User: How can a small binder suit a site where greasy side chains lie among charged ones, covering the first without stranding the second away from water? The target is the macrolide export ATP-binding/permease protein MacB.

Target: MEHLIELKDVYKIYQMGDETVHALDGVSLTIDQGEFVAIVGSSGSGKSTAMNIIGCLDVPTTGTYHLGGIDVSTMDDDQQAEIRNKMLGFIFQQYNLIPKLSVLENVELPLLYAGLDAAERRERAMSSLSRVGLRDKCKNLPSQLSGGQQQRVSIARALAGNPSVILADEPTGALDSRTGREVLSFLQKLNREGDTVVLITHDNSIAVRAKRIVRLQDGRIIYDGDARDPRAVVQPEELLGDDESGFDGADAGEGAAV

Starting minibinder: RRLGPFNDDDPDDREARRLLIAVLLDLAQAVQRDGSSPDLKQVVEVLMQVINEVLAKKINSPDEALAAFELRVKDTAAARDAIRKLKKYLKKHF

Predicted starting complex, target first:
Amino acid sequence: MEHLIELKDVYKIYQMGDETVHALDGVSLTIDQGEFVAIVGSSGSGKSTAMNIIGCLDVPTTGTYHLGGIDVSTMDDDQQAEIRNKMLGFIFQQYNLIPKLSVLENVELPLLYAGLDAAERRERAMSSLSRVGLRDKCKNLPSQLSGGQQQRVSIARALAGNPSVILADEPTGALDSRTGREVLSFLQKLNREGDTVVLITHDNSIAVRAKRIVRLQDGRIIYDGDARDPRAVVQPEELLGDDESGFDGADAGEGAAV
Amino acid sequence: RRLGPFNDDDPDDREARRLLIAVLLDLAQAVQRDGSSPDLKQVVEVLMQVINEVLAKKINSPDEALAAFELRVKDTAAARDAIRKLKKYLKKHF
């Protein structure tokens, strides 16, 4: 009965001057090992806040979060950093490779942080590079790679620690459409190989590459179901169209049956 | 316990330099994930500057890296939080 990600009644409340903002306003969400889930929403929906909590970059104001059965809701900064390094692999929109380090050296960095010895770091980093098809580039510098190859090095870096969850936040936002499709196809491949992938995006065309869509609006989940269901990608204005009184997500409970 | 200044003729100090870079990068990625406000972007930019200077051997200890970071960031809530985290991370690893 252990879920990989379990949010239960999560609120995130910020005091912004005189205003109180409920960035998350009662979010409950479970994600199991091997899922491919897109968390979707517009600016102000709470998707970035949800990502920060899932990514152990922040804690809930109230509610609970368990990651791999571990209660992370009350962890301090040091404990969060350890969990991020051990359990989470981040794929960033901007991949921040260090230009004067080789491909292999870039991929090894999170393993240094984890305290692994040199032989194990090299072995894991080379294995990770093999998964992204760049083992033969291990001695190259980032400047010698295409943008798509550099993103794959960034993915290899995220994979090197054998994370329990791969988190991808707007992973194609800085890429041209061809390179973006390559990255999305690679995330699908990782999921087919058994990895758990959580994708955060505002773009429905990207979100449909996942298997499950969780849509946020105003800090609440308004849809959670199969990505292939036409209701999964309905724009908010289509939902609020002149004659619609409720979100099609009133039927969303049935959409969870895949 | 490789507090510096790093002597790159010593293999353990070369490893400590790389560890310092790894710590700084981990913080930059965490800040980048926290959001994209101008204040957070400035923190990431300064962390990347410090990383480049550690790699270029212009910064040769964790204390120098922290001092350079503190000197260059704007005094914002984001920067104060990042400084607090960096101090904790450096103490844990060095």

Expert: It must match both shape and polarity. All structures and outcomes here are computed, with no experiment behind them. Replacements are always in the binder, and the residues they touch are MacB's.

User: What about alanine 22 to glycine with tyrosine 89 to alanine?

Expert: Ala22 rests against Leu109, while Tyr89 touches Ala81 and hydrogen-bonds to Arg84. The pair comes out far behind the start in the prediction. No reliable binding arrangement emerges. Glycine may loosen the helix and alanine removes a ring, but their effects can't be separated.

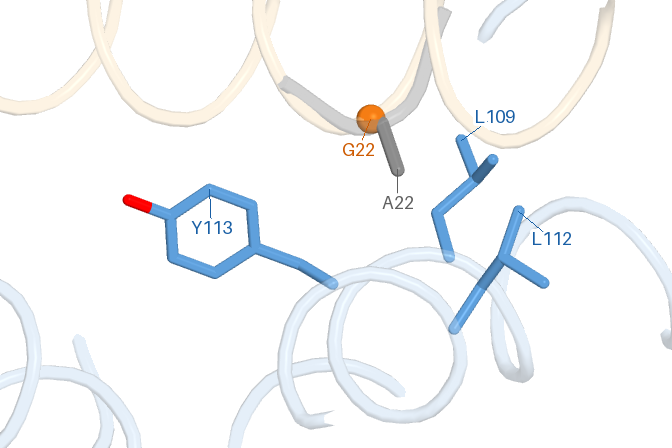
Alanine 22 to glycine (old side chain gray, new orange), with MacB's Leu109, Leu112 and Tyr113 in blue. Dashes in these pictures mark polar contacts in a single prediction; the description keeps to bonds found in a majority of the models.

User: And aspartate 34 to arginine?

Expert: Asp34 hydrogen-bonds to Asn52. The replacement is expected to enhance affinity greatly, giving the current lead, on which the next round builds. Arg34 bonds to the backbone of Leu57, probably helped by its reach and its hydrogen-bond donors. Binder Arg18 also gains a salt bridge with Glu108.

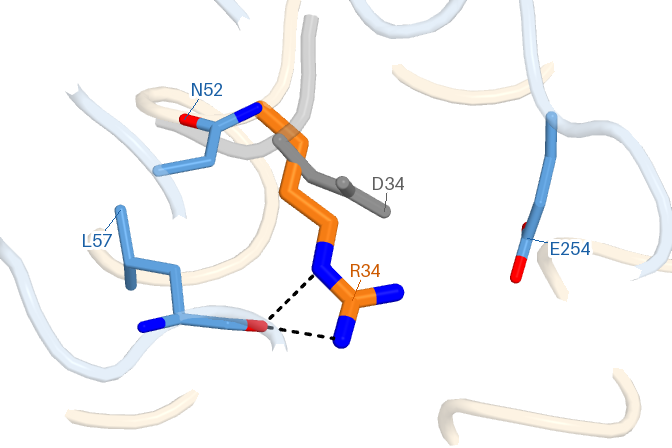
Aspartate 34 to arginine, with MacB's Asn52 and Leu57.

User: Tyrosine 89 to glutamine?

Expert: Tyr89 now lies against Asp77, Asp78 and Ala81. Predicted binding holds level, so tyrosine stays. Glutamine hydrogen-bonds to Asp78 and Tyr113, perhaps compensating for the ring.

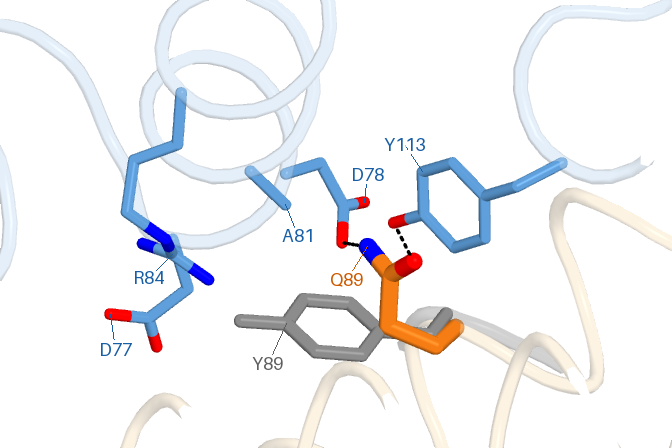
Tyrosine 89 to glutamine, with MacB's Asp78, Ala81 and Tyr113.

User: What of glutamate 15 to arginine plus arginine 84 to methionine?

Expert: Glu15 touches Leu112 and pairs with Arg121, while the binder's Arg84 pairs with Asp77. This round is predicted to diminish binding sharply and is dropped. Arg15 faces the positive Arg121, and Met84 finds no lasting partner. Losing both salt bridges is the likely cost.

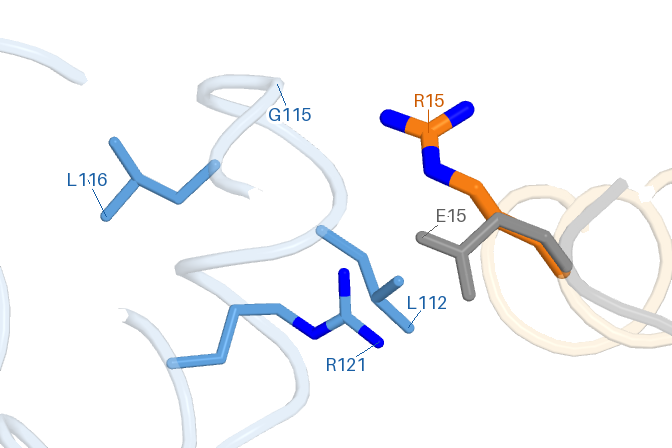
Glutamate 15 to arginine, with MacB's Leu112 and Arg121.

User: Aspartate 26 to valine, with arginine 33 to tryptophan?

Expert: Asp26 pairs with MacB's Arg84 and touches Tyr113; Arg33 lies across Leu57, Phe90 and Phe92. The variant comes out ahead in the prediction and becomes the current lead. Val26 retains the Tyr113 contact. Trp33 keeps its predecessor's partners, adds Met51, Leu167, Ala168 and Asp169, and hydrogen-bonds to Met51's backbone. Its ring plausibly fills this largely nonpolar pocket better, though valine may contribute too.

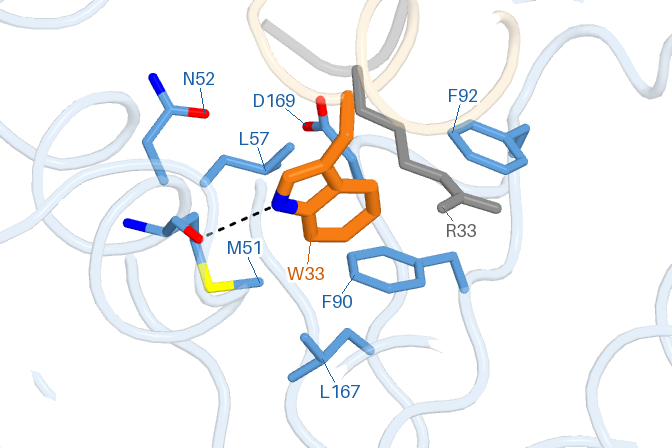
Arginine 33 to tryptophan, with MacB's Met51, Leu57, Phe90 and Phe92.

User: How about alanine 22 to leucine and alanine 30 to glutamate?

Expert: Ala22 nestles among Leu109, Leu112 and Tyr113; Ala30 grazes MacB's Leu57 and Arg84. Expected affinity falls steeply, so neither is kept. Leu22 adds Pro110 and Glu30 pairs with that arginine, but binder Ile21 and Val23 lose contacts. Extra bulk may be displacing the helix.

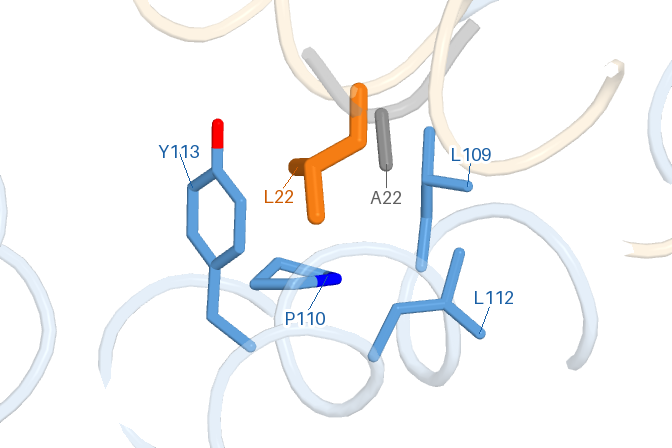
Alanine 22 to leucine, with MacB's Leu109, Pro110, Leu112 and Tyr113.

User: Serine 37 to threonine?

Expert: Ser37, in a loop, only brushes Glu254. The prediction hardly moves, and serine remains. Threonine makes no stable contact, suggesting a peripheral position.

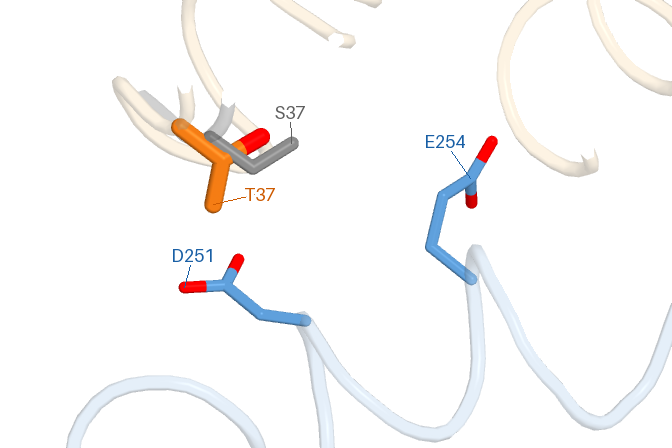
Serine 37 to threonine, with MacB's Asp251 and Glu254.

User: And leucine 25 to tryptophan with alanine 30 to tyrosine?

Expert: Leu25 meets Leu109 and Arg157, while Ala30 skims MacB's Leu57 and Arg84. Modelled affinity is about unchanged, and the current lead stands. Trp25 adds Ile98 and Pro110, and Tyr30 settles against alanine's neighbours. Binder Ile21 loses Leu109 and Trp33 loses its hydrogen bond, possibly cancelling the gains.

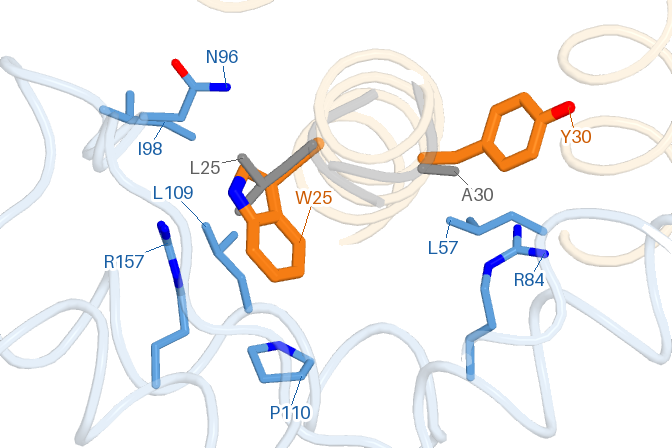
Leucine 25 to tryptophan and alanine 30 to tyrosine, with MacB's Leu57, Arg84, Leu109 and Arg157.

User: Glutamine 32 to serine?

Expert: Gln32 touches Phe92 and hydrogen-bonds to Asn96 and the Gln94 backbone. The prediction is a tie, so glutamine stays. Serine still reaches Phe92 and Asn96, which may suffice.

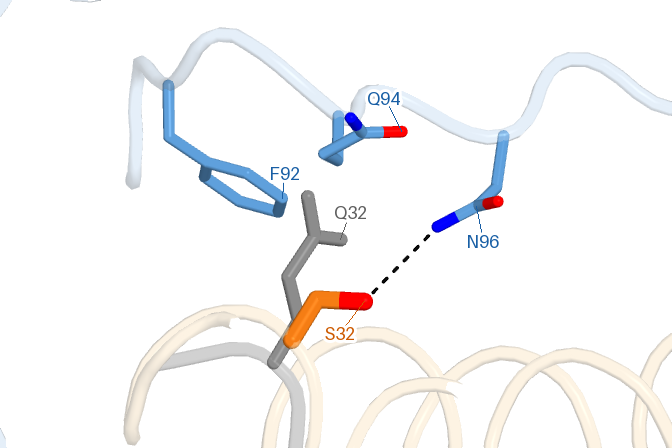
Glutamine 32 to serine, with MacB's Phe92, Gln94 and Asn96.

User: What about alanine 22 to methionine plus arginine 34 to histidine?

Expert: Ala22 faces Leu109, Leu112 and Tyr113, and Arg34 holds Leu57. Together the replacements are expected to reduce affinity greatly, and both are discarded. The binder can't be placed with confidence, so contacts offer no explanation. Crowding by methionine and histidine's shorter reach are both possible.

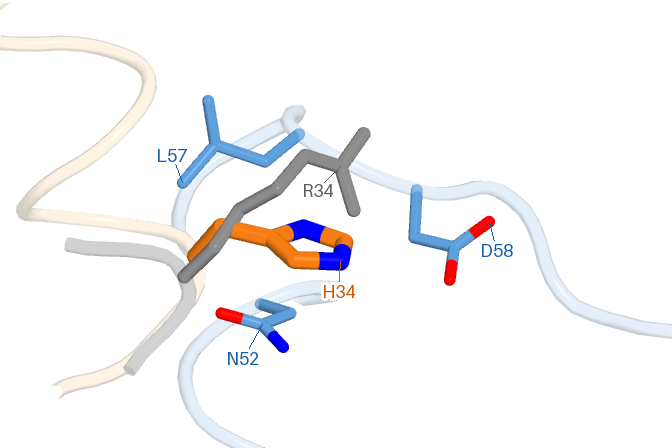
Arginine 34 to histidine, with MacB's Asn52, Leu57 and Asp58.

User: Alanine 77 to aspartate?

Expert: Ala77 has no regular partner on MacB. Predicted binding is much the same, and alanine is retained. Aspartate finds no partner either, presumably why the charge matters little.

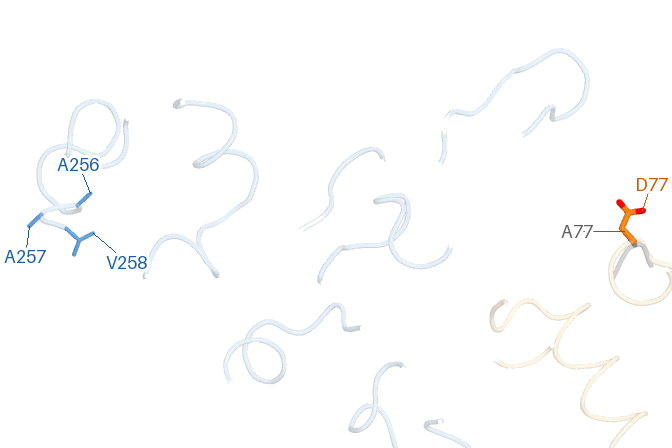
Alanine 77 to aspartate, with MacB's Ala256, Ala257 and Val258.

User: Glutamine 29 to arginine, together with lysine 92 to phenylalanine?

Expert: Gln29 touches MacB's Phe92; binder Lys92 touches Asp78 and pairs with Glu82. This variant comes out behind in the prediction and is set aside. Arg29 keeps its contact but sits near the positive Arg157, and the new phenylalanine holds nothing steadily. Repulsion, the lost salt bridge or both could be responsible.

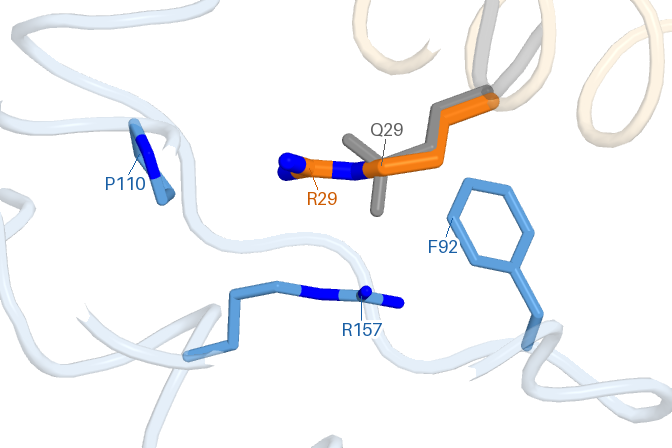
Glutamine 29 to arginine, with MacB's Phe92 and Arg157.

User: And alanine 30 to phenylalanine with histidine 93 to tryptophan?

Expert: Ala30 just reaches MacB's Leu57 and Arg84, and His93 leans on Tyr113. A large drop in affinity is predicted, so the current lead stays. Both new rings contact those same partners, but binder Ala22 loses Tyr113 and Tyr89 loses Ala81. Since tyrosine is tolerated at position 30 in another pairing, suspicion leans toward Trp93, without proof.

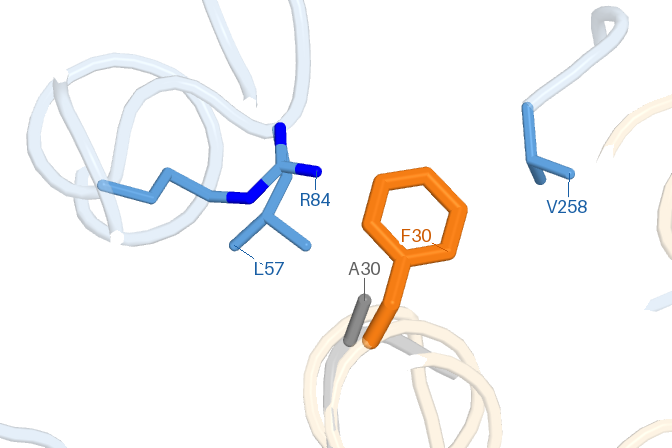
Alanine 30 to phenylalanine, with MacB's Leu57 and Arg84.

User: Glutamine 29 to aspartate and serine 37 to isoleucine?

Expert: Gln29 rests on Phe92, and Ser37 scarcely meets Glu254. Computed binding stays level, and neither is adopted. Asp29 keeps Phe92, while Ile37 has no steady partner. Binder Arg34 loses its hold on Leu57, so the contacts don't fully explain the tie.

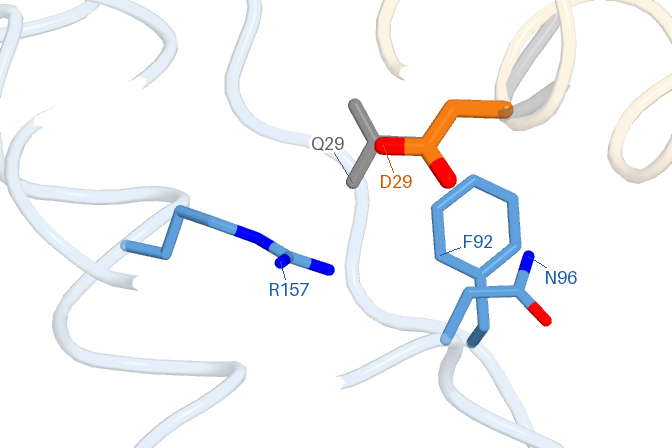
Glutamine 29 to aspartate, with MacB's Phe92, Asn96 and Arg157.

User: How about leucine 55 to alanine with tyrosine 89 to glutamate?

Expert: Leu55 touches Leu101; Tyr89 touches Ala81 and hydrogen-bonds to MacB's Arg84. The pair is predicted to boost binding and enters the current lead. Ala55 grazes Ile98 and Lys100, and binder Ala56 now meets Lys100. Glu89 hydrogen-bonds to Tyr113, though near the negative Asp78. That bond or a closer fit of the second helix may help, but neither replacement is isolated.

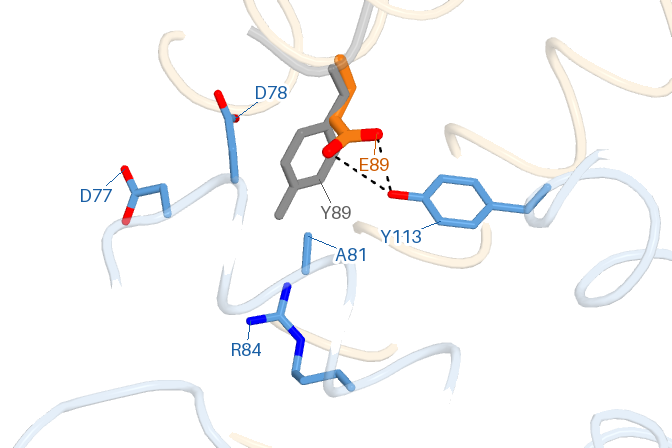
Tyrosine 89 to glutamate, with MacB's Asp78, Arg84 and Tyr113.

User: Asparagine 7 to serine plus glutamine 42 to aspartate?

Expert: Neither original residue has a lasting contact with MacB. Expected affinity is essentially unaltered, so both remain. Their replacements also stay out of the interface, the probable reason.

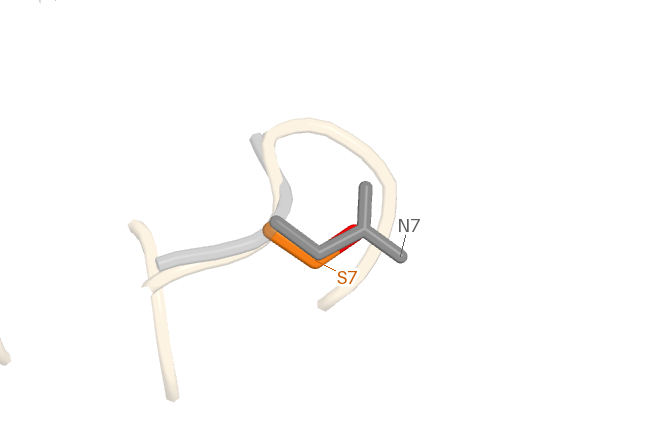
Asparagine 7 to serine, with no MacB residue near enough to draw.

User: Which design ranks highest overall?

Expert: It carries aspartate 26 to valine, arginine 33 to tryptophan, aspartate 34 to arginine, leucine 55 to alanine and tyrosine 89 to glutamate. It comes out far ahead of the start in the prediction, with a confidently modelled interface.

Its sequence: RRLGPFNDDDPDDREARRLLIAVLLVLAQAVQWRGSSPDLKQVVEVLMQVINEVAAKKINSPDEALAAFELRVKDTAAARDAIRKLKKELKKHF

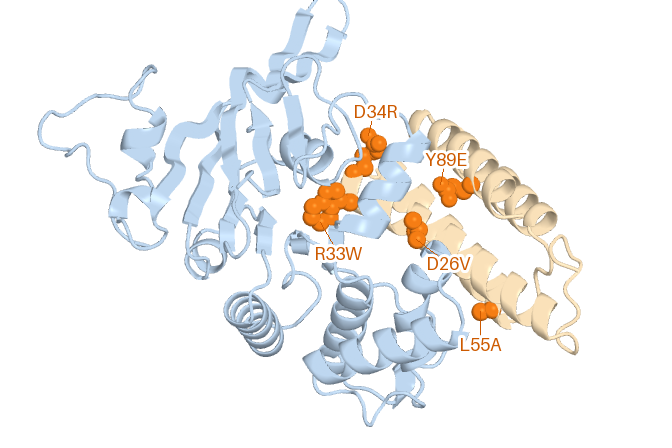
The whole complex, with MacB pale blue, the binder pale orange and side chains differing from the start as orange spheres.

User: So what does MacB want from a binder?

Expert: The predictions favor an interface carried by the binder's first helix. Tryptophan at 33 fills the pocket around MacB's Phe90 and Phe92, and arginine at 34, the only gain from a lone replacement, reaches the Leu57 backbone. Nonpolar side chains at 21, 23, 25 and 26 surround a small alanine at 22, covering MacB's Leu109 and Tyr113. Position 32 suits a hydrogen-bonding partner for Asn96.

At the edges, they favor binder Glu15 and Arg84 opposite MacB's Arg121 and Asp77, and binder Ala55 together with Glu89. Positions 7, 37, 42 and 77 appear indifferent to the replacements tried.

The warnings all come from paired replacements, so each is tentative. The predictions disfavor glycine or bulk at 22, positive charge at 15 or 29 beside MacB's arginines, giving up the salt bridge at 84, and tryptophan at 93.